# Substitutions in a minibinder against a Variovorax DUF3658 protein

The target was a DUF3658 domain-containing protein from Variovorax. Its binding site consisted of a largely nonpolar helical surface, bordered by charged side chains and loops.

Target sequence: MPRRCKVFGRIWPEADVHPGHASWGFRTMTDNDTFDTELSPAEREQVARLPESDLALIDAALLSQVTGQWRKVARVVGMAMLSMPDHTEDVPDAFFARRVALLVESGRLESQGDLRRMRFSEVRWRSA

Starting 71-residue minibinder: MLIEEIVEIAREVAREYLRPENRERFLRRVERQLREMSEAKLRRLLRFLQNGGSDVWAFVLRDHFGAEYFQ

A model of the two together, with the target as the first chain:
């Protein structure tokens, strides 16, 4: 059963996106929430073996989803993952979130919010 | 099996966010498009939807399968 946060209403990633029924971003922050950038030991070993060509594909997919407007990292990550070739199917979403943070650190993207929480952070192209 | 699991998530989204008259049309489009996706993409989509919050999977379904149904 997928995780549900219905008690306080449905939360959309962007407040101005229809159907506009719920304030998005609202979710109780509990001790059970983990950072979206955390990798399990097995996942760390898996991503350590990725060739540079796959890293470049991941970065390109992420960048293809970024615009000049603020966009939720969760949206960027989800859409990038769907665009990836099948041989990368086992790369975890947490790794994509880590790559977003690296793109911000390298100066490619601007960010706001907590990049460790992809539902609570946004990115856009950095102004040159 | 993967398609059925994804459709069940989409059904919950449709029940909560779409008018009743749009739900069946949206779900037929979702199922049709899922049948055209590779198994690898289906596994990736399902895993992402199961691990995200309700707002994340509704948003990705809207963007990928049909923003027009979410009006």
């Amino acid at each position: 059963m997928p995780r549900r946060c219905k008690v306080f209403g449905r939360i959309w990633p962007e407040a101005d996106v229809h159907p506009g029924h719920a304030s998005w971003g609202f979710r109780t922050m509990t001790d059970n929430d983990t950072f979206d950038t955390e990798l399990s030991p097995a996942e760390r070993e898996q991503v350590a073996r990725l060739p540079e060509s796959d890293l470049a594909l991941i970065d390109a997919a992420l960048l293809s989803q970024v615009t000049g407007q603020w966009r939720k990292v969760a949206r960027v990550v989800g859409m990038a993952m769907l665009s990836m070739p099948d041989h990368t199917e086992d790369v975890p979403d947490a790794f994509f979130a880590r790559r977003v943070a690296l793109l911000v650190e390298s100066g490619r993207l601007e960010s706001q919010g907590d990049l460790r929480r992809m539902r609570f952070s946004e990115v856009r192209w950095r102004s040159a | 099996m993967l398609i059925e699991e994804i459709v069940e998530i989409a059904r919950e989204v449709a029940r909560e966010y779409l008018r009743p008259e749009n739900r069946e049309r949206f779900l037929r489009r979702v199922e049709r498009q899922l049948r055209e996706m590779s198994e690898a993409k289906l596994r990736r989509l399902l895993r992402f939807l199961q691990n995200g919050g309700s707002d994340v999977w509704a948003f990705v379904l809207r963007d990928h399968f049909g923003a027009e149904y979410f009006q």

Everything said here about structures and binding came from computational prediction, not measurement.

Target Ala74, Gly78, Met79, Met81 and Leu82 formed the middle of the site, with Lys72, Arg75, Arg119, Asp86, Glu89 and Asp93 around them. The binder's helix 3 faced the acidic residues and its helix 4 the basic ones. Each variant was made from, and compared with, the current lead, initially the starting design.

## D63I

Binder Asp63, in helix 4, formed a salt bridge with target Arg75 and lay against target Met79. Swapping in D63I was predicted to weaken binding. No reliable bound arrangement emerged, but isoleucine cannot pair with arginine, which may explain the loss. Asp63 stayed.

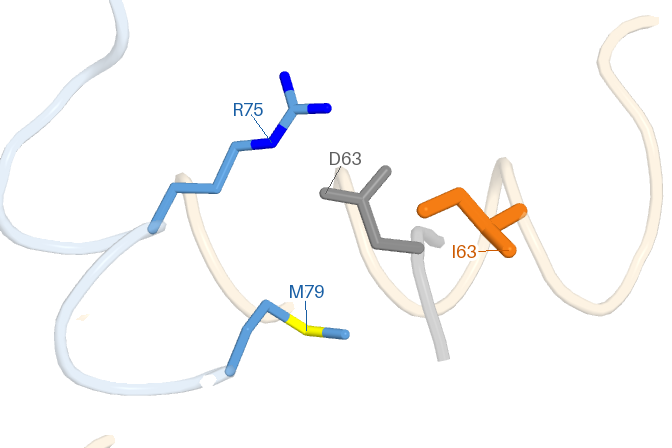
Binder D63I beside target Arg75 and Met79, with the old side chain gray, the new one orange and target residues blue. The close-ups each come from a single predicted structure, whose polar contacts are dashed; some don't hold up in repeat predictions, and the text doesn't count them.

## F70W

Binder Phe70, in the terminal loop, had no consistent contact with the target. The predicted effect of F70W on binding was neutral. Tryptophan found no lasting partner either, probably explaining the result, although the binder shifted. The current lead was unchanged.

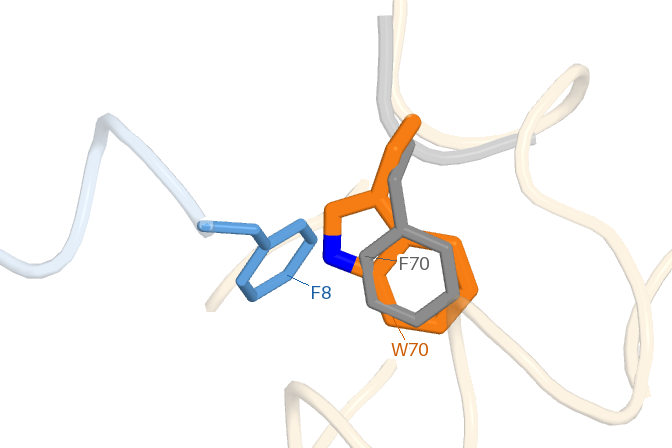
Binder F70W with target Phe8, the old binder overlaid on the new pose.

## G52T and F59L

Binder Gly52, in the loop between helices 3 and 4, had no stable target contact, while Phe59 in helix 4 rested on target Arg75. In predicted binding, the G52T/F59L variant was greatly improved, and it became the current lead.

Thr52 grazed target Met118 and Arg119, and Leu59 reached both target Lys72 and Arg75. As the binder shifted, its Asp55 gained a salt bridge to target Lys72 and its His64 met target Met79. The smaller leucine may have let helix 4 settle better, but neither substitution was tested alone.

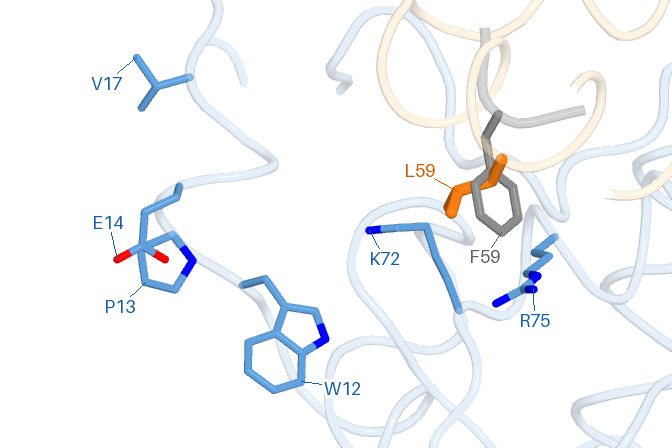
Binder F59L with target residues including Trp12, Lys72 and Arg75.

## H64Q

Binder His64, in helix 4, touched target Met79 and Leu82. The predicted outcome of H64Q was a large gain of affinity, and the substitution was carried forward. The binder moved, and Gln64 kept only the Leu82 contact. A flexible amide may fit here better than a ring, though the contacts did not explain the gain.

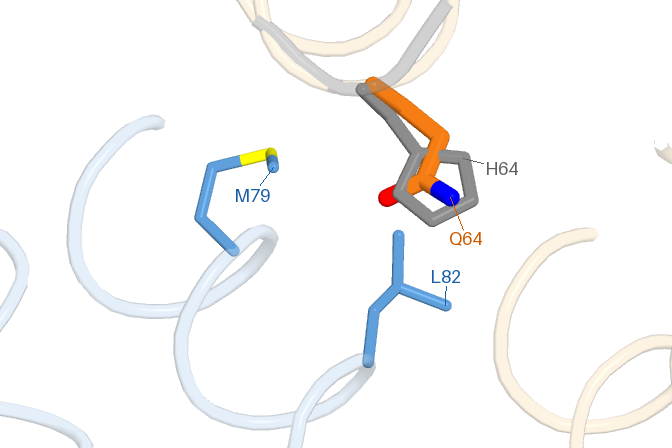
Binder H64Q with target Met79 and Leu82, the old binder overlaid on the new pose.

## L45F and D63L

Binder Leu45, in helix 3, lay against target Leu82, and Asp63 paired with target Arg75. The L45F/D63L variant was expected to bind far less avidly than the current lead and was dropped. Phe45 still touched target Leu82, but Leu63 met target Arg75 and Met79 without a salt bridge. Binder Phe48, Leu59 and Val60 also lost some packing. The missing charge, the added bulk or both could have been responsible.

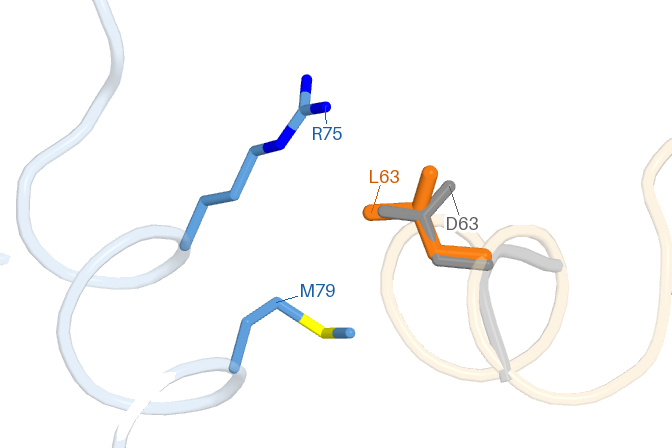
Binder D63L with target Arg75 and Met79, the old binder overlaid on the new pose.

## R44V, F48Y and T52E

In helix 3, binder Arg44 hydrogen-bonded to the backbone of target Met81, Thr88 and Glu89, and Phe48 covered target Ala74, Gly78, Met81 and Met118. Binder Thr52 made only glancing contact. Swapping in R44V, F48Y and T52E was predicted to leave a much weaker binder, and none was kept.

Val44 lost the hydrogen bonds, Tyr48 bonded to the backbone of target Ala74, and Glu52 sat near the like charge of target Asp93. Lost bonding and repulsion plausibly both contributed.

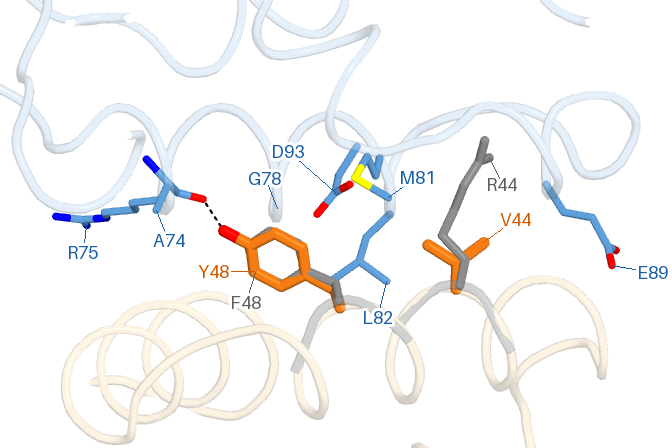
Binder R44V and F48Y with target residues including Ala74, Gly78, Met81 and Glu89.

## K41Y, F48Y and R62F

Binder Lys41, in helix 3, brushed target Leu82, Met84 and Asp86. Binder Phe48 covered the nonpolar patch, and Arg62 in helix 4 lay near target Arg75. The computed effect of K41Y, F48Y and R62F on binding was strongly detrimental, so the current lead stood.

Tyr41 leaned on target Leu82, which binder Gln64 no longer touched, and Phe62 skimmed target Trp12. Tyr48 again bonded to target Ala74. Accommodating its hydroxyl may have outweighed any relief from removing the repulsion between arginines.

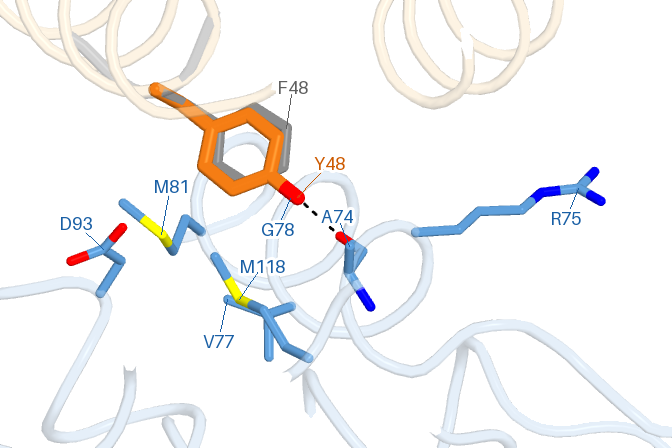
Binder F48Y with target Ala74, Gly78, Met81 and Asp93, the old binder overlaid on the new pose.

## F48N, V60I and Q64W

Binder Phe48 sat over target Gly78, while Val60 and Gln64 in helix 4 touched target Met79 and Leu82, respectively. In modelled binding, the F48N/V60I/Q64W variant was severely impaired and was discarded. It could not be placed reliably on the target, so loss of the aromatic ring and crowding along helix 4 remained only possible causes.

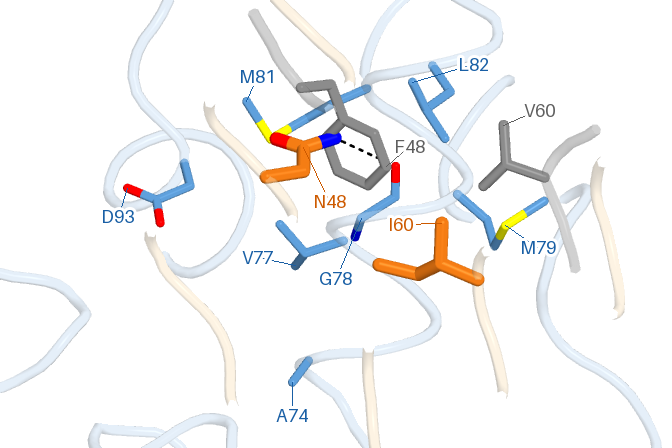
Binder F48N and V60I with target residues including Gly78, Met79 and Met81.

## A40K, F48S and D55Q

Binder Ala40, in helix 3, touched target Asp86 and Glu89, Phe48 covered the nonpolar patch, and Asp55 in helix 4 paired with target Lys72 and Arg119. For A40K, F48S and D55Q, the predicted outcome was a large loss of affinity, and none was retained. The complex was too uncertain to assign contacts. Giving up both a large nonpolar side chain and a paired charge was a plausible cause.

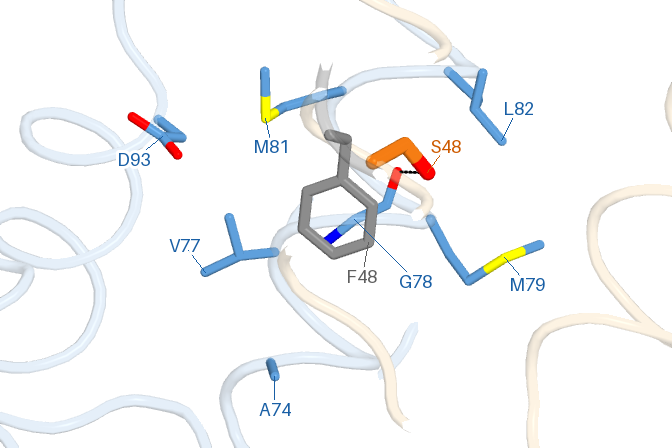
Binder F48S with target residues including Ala74, Gly78 and Met81.

## L2P, N51K and W57R

Binder Asn51, in helix 3, only just reached target Asp93, while Leu2 in helix 1 and Trp57 in helix 4 had no persistent target contacts. The L2P/N51K/W57R variant was predicted to bind more avidly than the current lead and replaced it.

Lys51 formed a salt bridge with target Asp93, although binder Leu59 lost touch with target Lys72. Pro2 and Arg57 stayed out of the interface. The new charge pair was the likeliest explanation, but no variant isolated it.

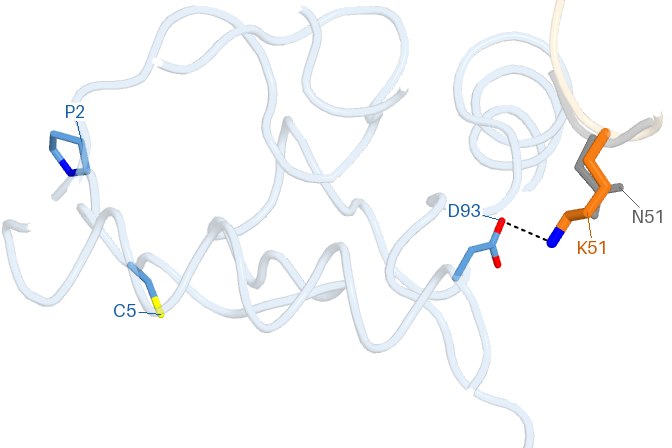
Binder N51K with target Pro2, Cys5 and Asp93.

## R44Y and Q64A

Binder Arg44 now bonded to the backbone of target Met81, Thr88, Glu89 and Val91, and Gln64 touched target Leu82. Swapping in R44Y and Q64A gave a weaker predicted binder, which was set aside.

Of those bonds, Tyr44 kept only that to Val91, while Ala64 touched target Met79. Binder Arg43 lost its salt bridge with target Glu89. A hydroxyl probably could not replace arginine's spread of hydrogen-bond donors, though Q64A may also have mattered.

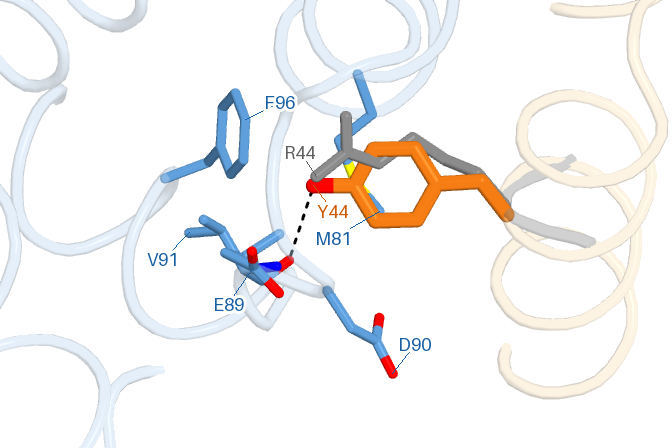
Binder R44Y with target Met81, Glu89 and Val91, the old binder overlaid on the new pose.

## R44E

Besides bonding to backbone, binder Arg44 lay against target Met81 and Glu89. The predicted effect of R44E on binding was highly detrimental, so arginine stayed. Glu44 still touched target Met81, but lost the hydrogen bonds and sat near target Asp90 as the binder shifted. Glutamate cannot donate hydrogen bonds to carbonyls, and the acidic loop probably repelled it.

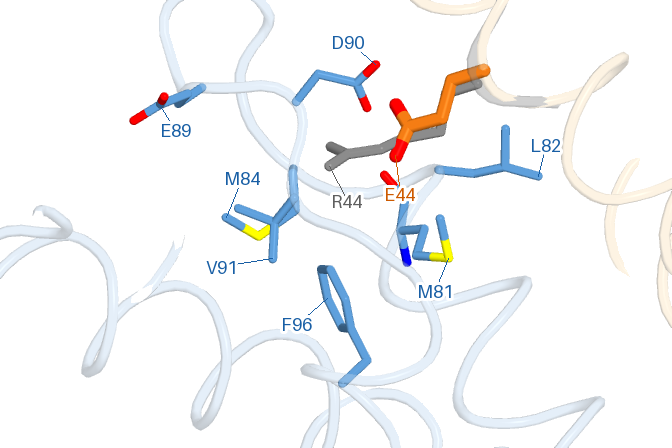
Binder R44E with target residues including Met81, Glu89 and Asp90.

## L59Q and V60Q

Binder Leu59 and Val60 rested on target Arg75 and Met79, respectively. Binding-wise, the L59Q/V60Q variant was predicted to be greatly impaired, and it was not kept. Gln59 stayed on target Arg75, while Gln60 moved from target Met79 to Gly78. Burying amides without new hydrogen bonds to satisfy them was probably costly.

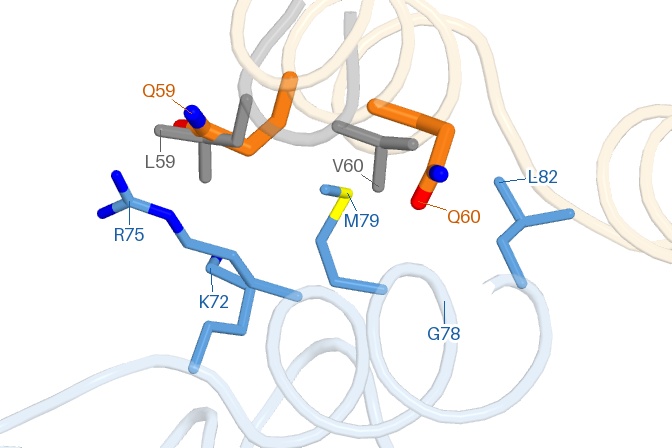
Binder L59Q and V60Q with target residues including Arg75, Gly78 and Met79.

## F48Y and T52P

Binder Phe48 contacted target Ala74, Gly78, Met81 and Asp93, and Thr52 grazed target Arg119. The predicted outcome of F48Y with T52P was a large drop in affinity, leaving the current lead in place.

Pro52 made the same faint contact. As in the earlier F48Y variants, Tyr48 bonded to the backbone of target Ala74 while binder Gln64 lost target Leu82. This recurrence suggested that the hydroxyl disturbed the fit, although proline could also have strained the binder's loop.

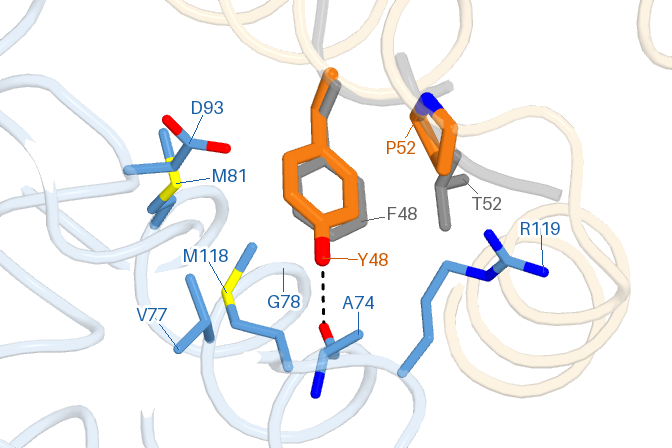
Binder F48Y and T52P with target residues including Ala74, Gly78 and Arg119.

## F48V, D63I and Q64Y

Binder Phe48 covered the nonpolar patch, Asp63 paired with target Arg75, and Gln64 met target Leu82. The F48V/D63I/Q64Y variant was expected to bind much less avidly than the current lead and was dropped.

Val48 touched target Gly78, Met81 and Leu82 but no longer Ala74 or Asp93. Ile63 kept only target Met79, and Tyr64 touched target Met79 and Leu82. D63I had already fared worse alone, so the lost salt bridge probably contributed.

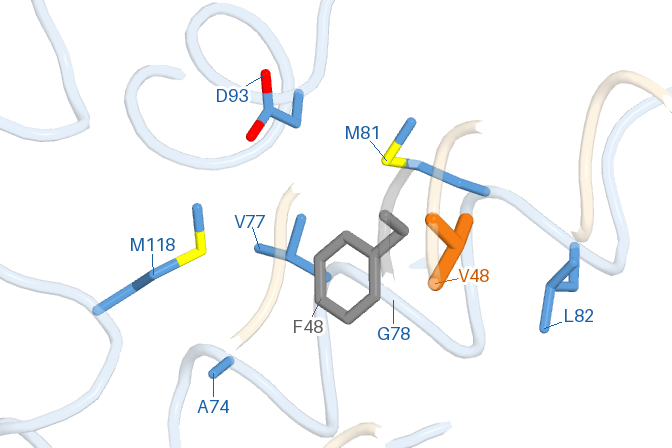
Binder F48V with target residues including Gly78, Met81 and Leu82.

## G53V

Binder Gly53, in the loop before helix 4, lightly touched target Arg119. Swapping in G53V was predicted to weaken binding, so glycine remained. Val53 made fuller contact with that arginine, but binder Asp55 lost its salt bridge to target Lys72. The turn may have needed glycine's flexibility to position the aspartate.

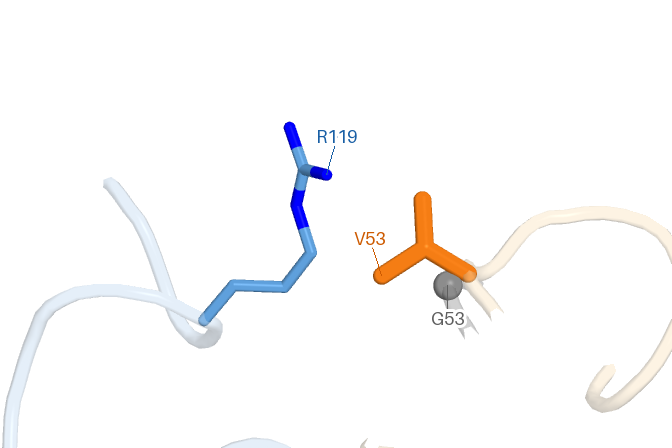
Binder G53V with target Arg119.

## K51I, D55E and L59E

Binder Lys51 and Asp55 paired with target Asp93 and Lys72, respectively, and Leu59 rested on target Arg75. The modelled effect of K51I, D55E and L59E on binding was strongly detrimental, and none was adopted.

Ile51 touched target Asp93 without a salt bridge, Glu55 preserved its pairing, and Glu59 lay against target Arg75 without forming one. The lost charge pair and the loss of leucine's nonpolar surface may both have counted.

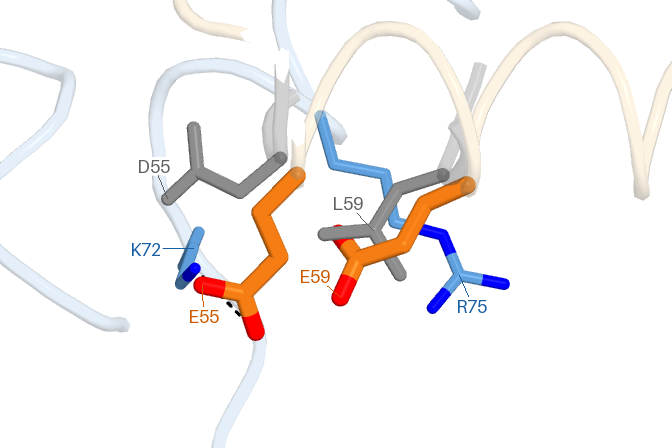
Binder D55E and L59E with target Lys72 and Arg75.

## K51H, T52Y and R62Q

Binder Lys51 paired with target Asp93, Thr52 brushed target Arg119, and Arg62 sat near target Arg75. In predicted binding, the K51H/T52Y/R62Q variant was greatly impaired, and the current lead stood.

His51 scarcely reached target Asp93, Tyr52 hydrogen-bonded to that residue and touched target Met118, and Gln62 had no regular partner. Binder Asp55 also parted from target Lys72. The new contacts apparently did not make up for the lost salt bridges.

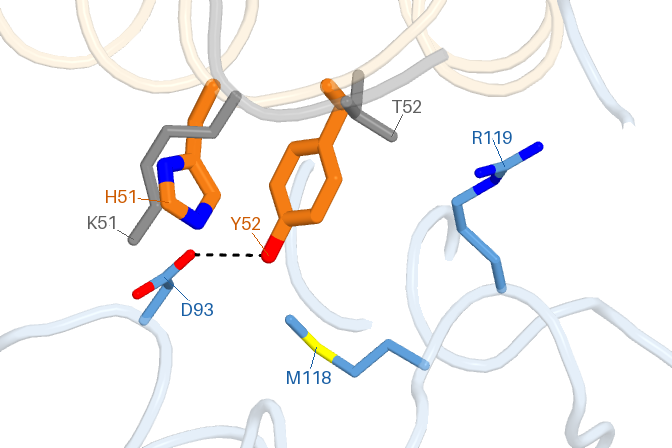
Binder K51H and T52Y with target Asp93, Met118 and Arg119.

## The final design

The best design overall carried L2P, N51K, G52T, W57R, F59L and H64Q. It was predicted to bind far better than the starting design, with a confidently modelled interface.

Final sequence: MPIEEIVEIAREVAREYLRPENRERFLRRVERQLREMSEAKLRRLLRFLQKTGSDVRALVLRDQFGAEYFQ

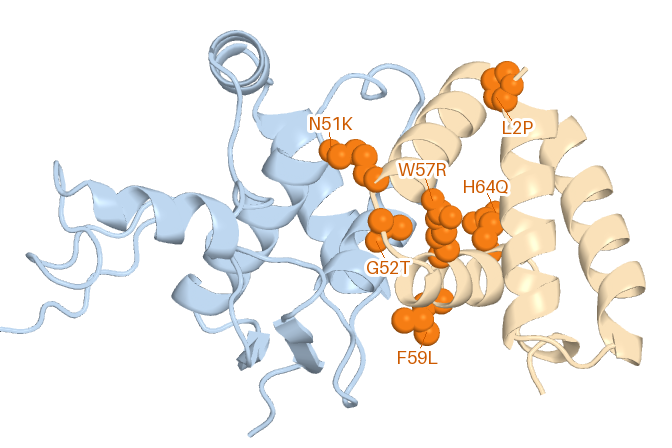
The final complex, with the target pale blue, the binder pale orange and side chains that differ from the start as orange spheres.

## What the target wanted from a binder

On binder helix 3, the predictions favored Arg44 to donate hydrogen bonds to the target backbone, Phe48 to cover the patch around target Gly78, and positive charges at 43, 47 and 51 facing target Glu89 and Asp93. On helix 4, they favored Asp55 and Asp63 opposite target Lys72 and Arg75, compact nonpolar side chains at 56, 59 and 60, and glutamine over histidine at 64, beside target Leu82.

Single substitutions in the binder argued against an acid at 44, valine in place of Gly53, and a nonpolar replacement for Asp63. Combined substitutions argued, less directly, against tyrosine or smaller residues at 48, polar residues at 59 and 60, and removing Lys51. Variants that added a hydrogen bond or relieved a like-charge pairing still fared worse in the predictions when they gave up existing packing or salt bridges.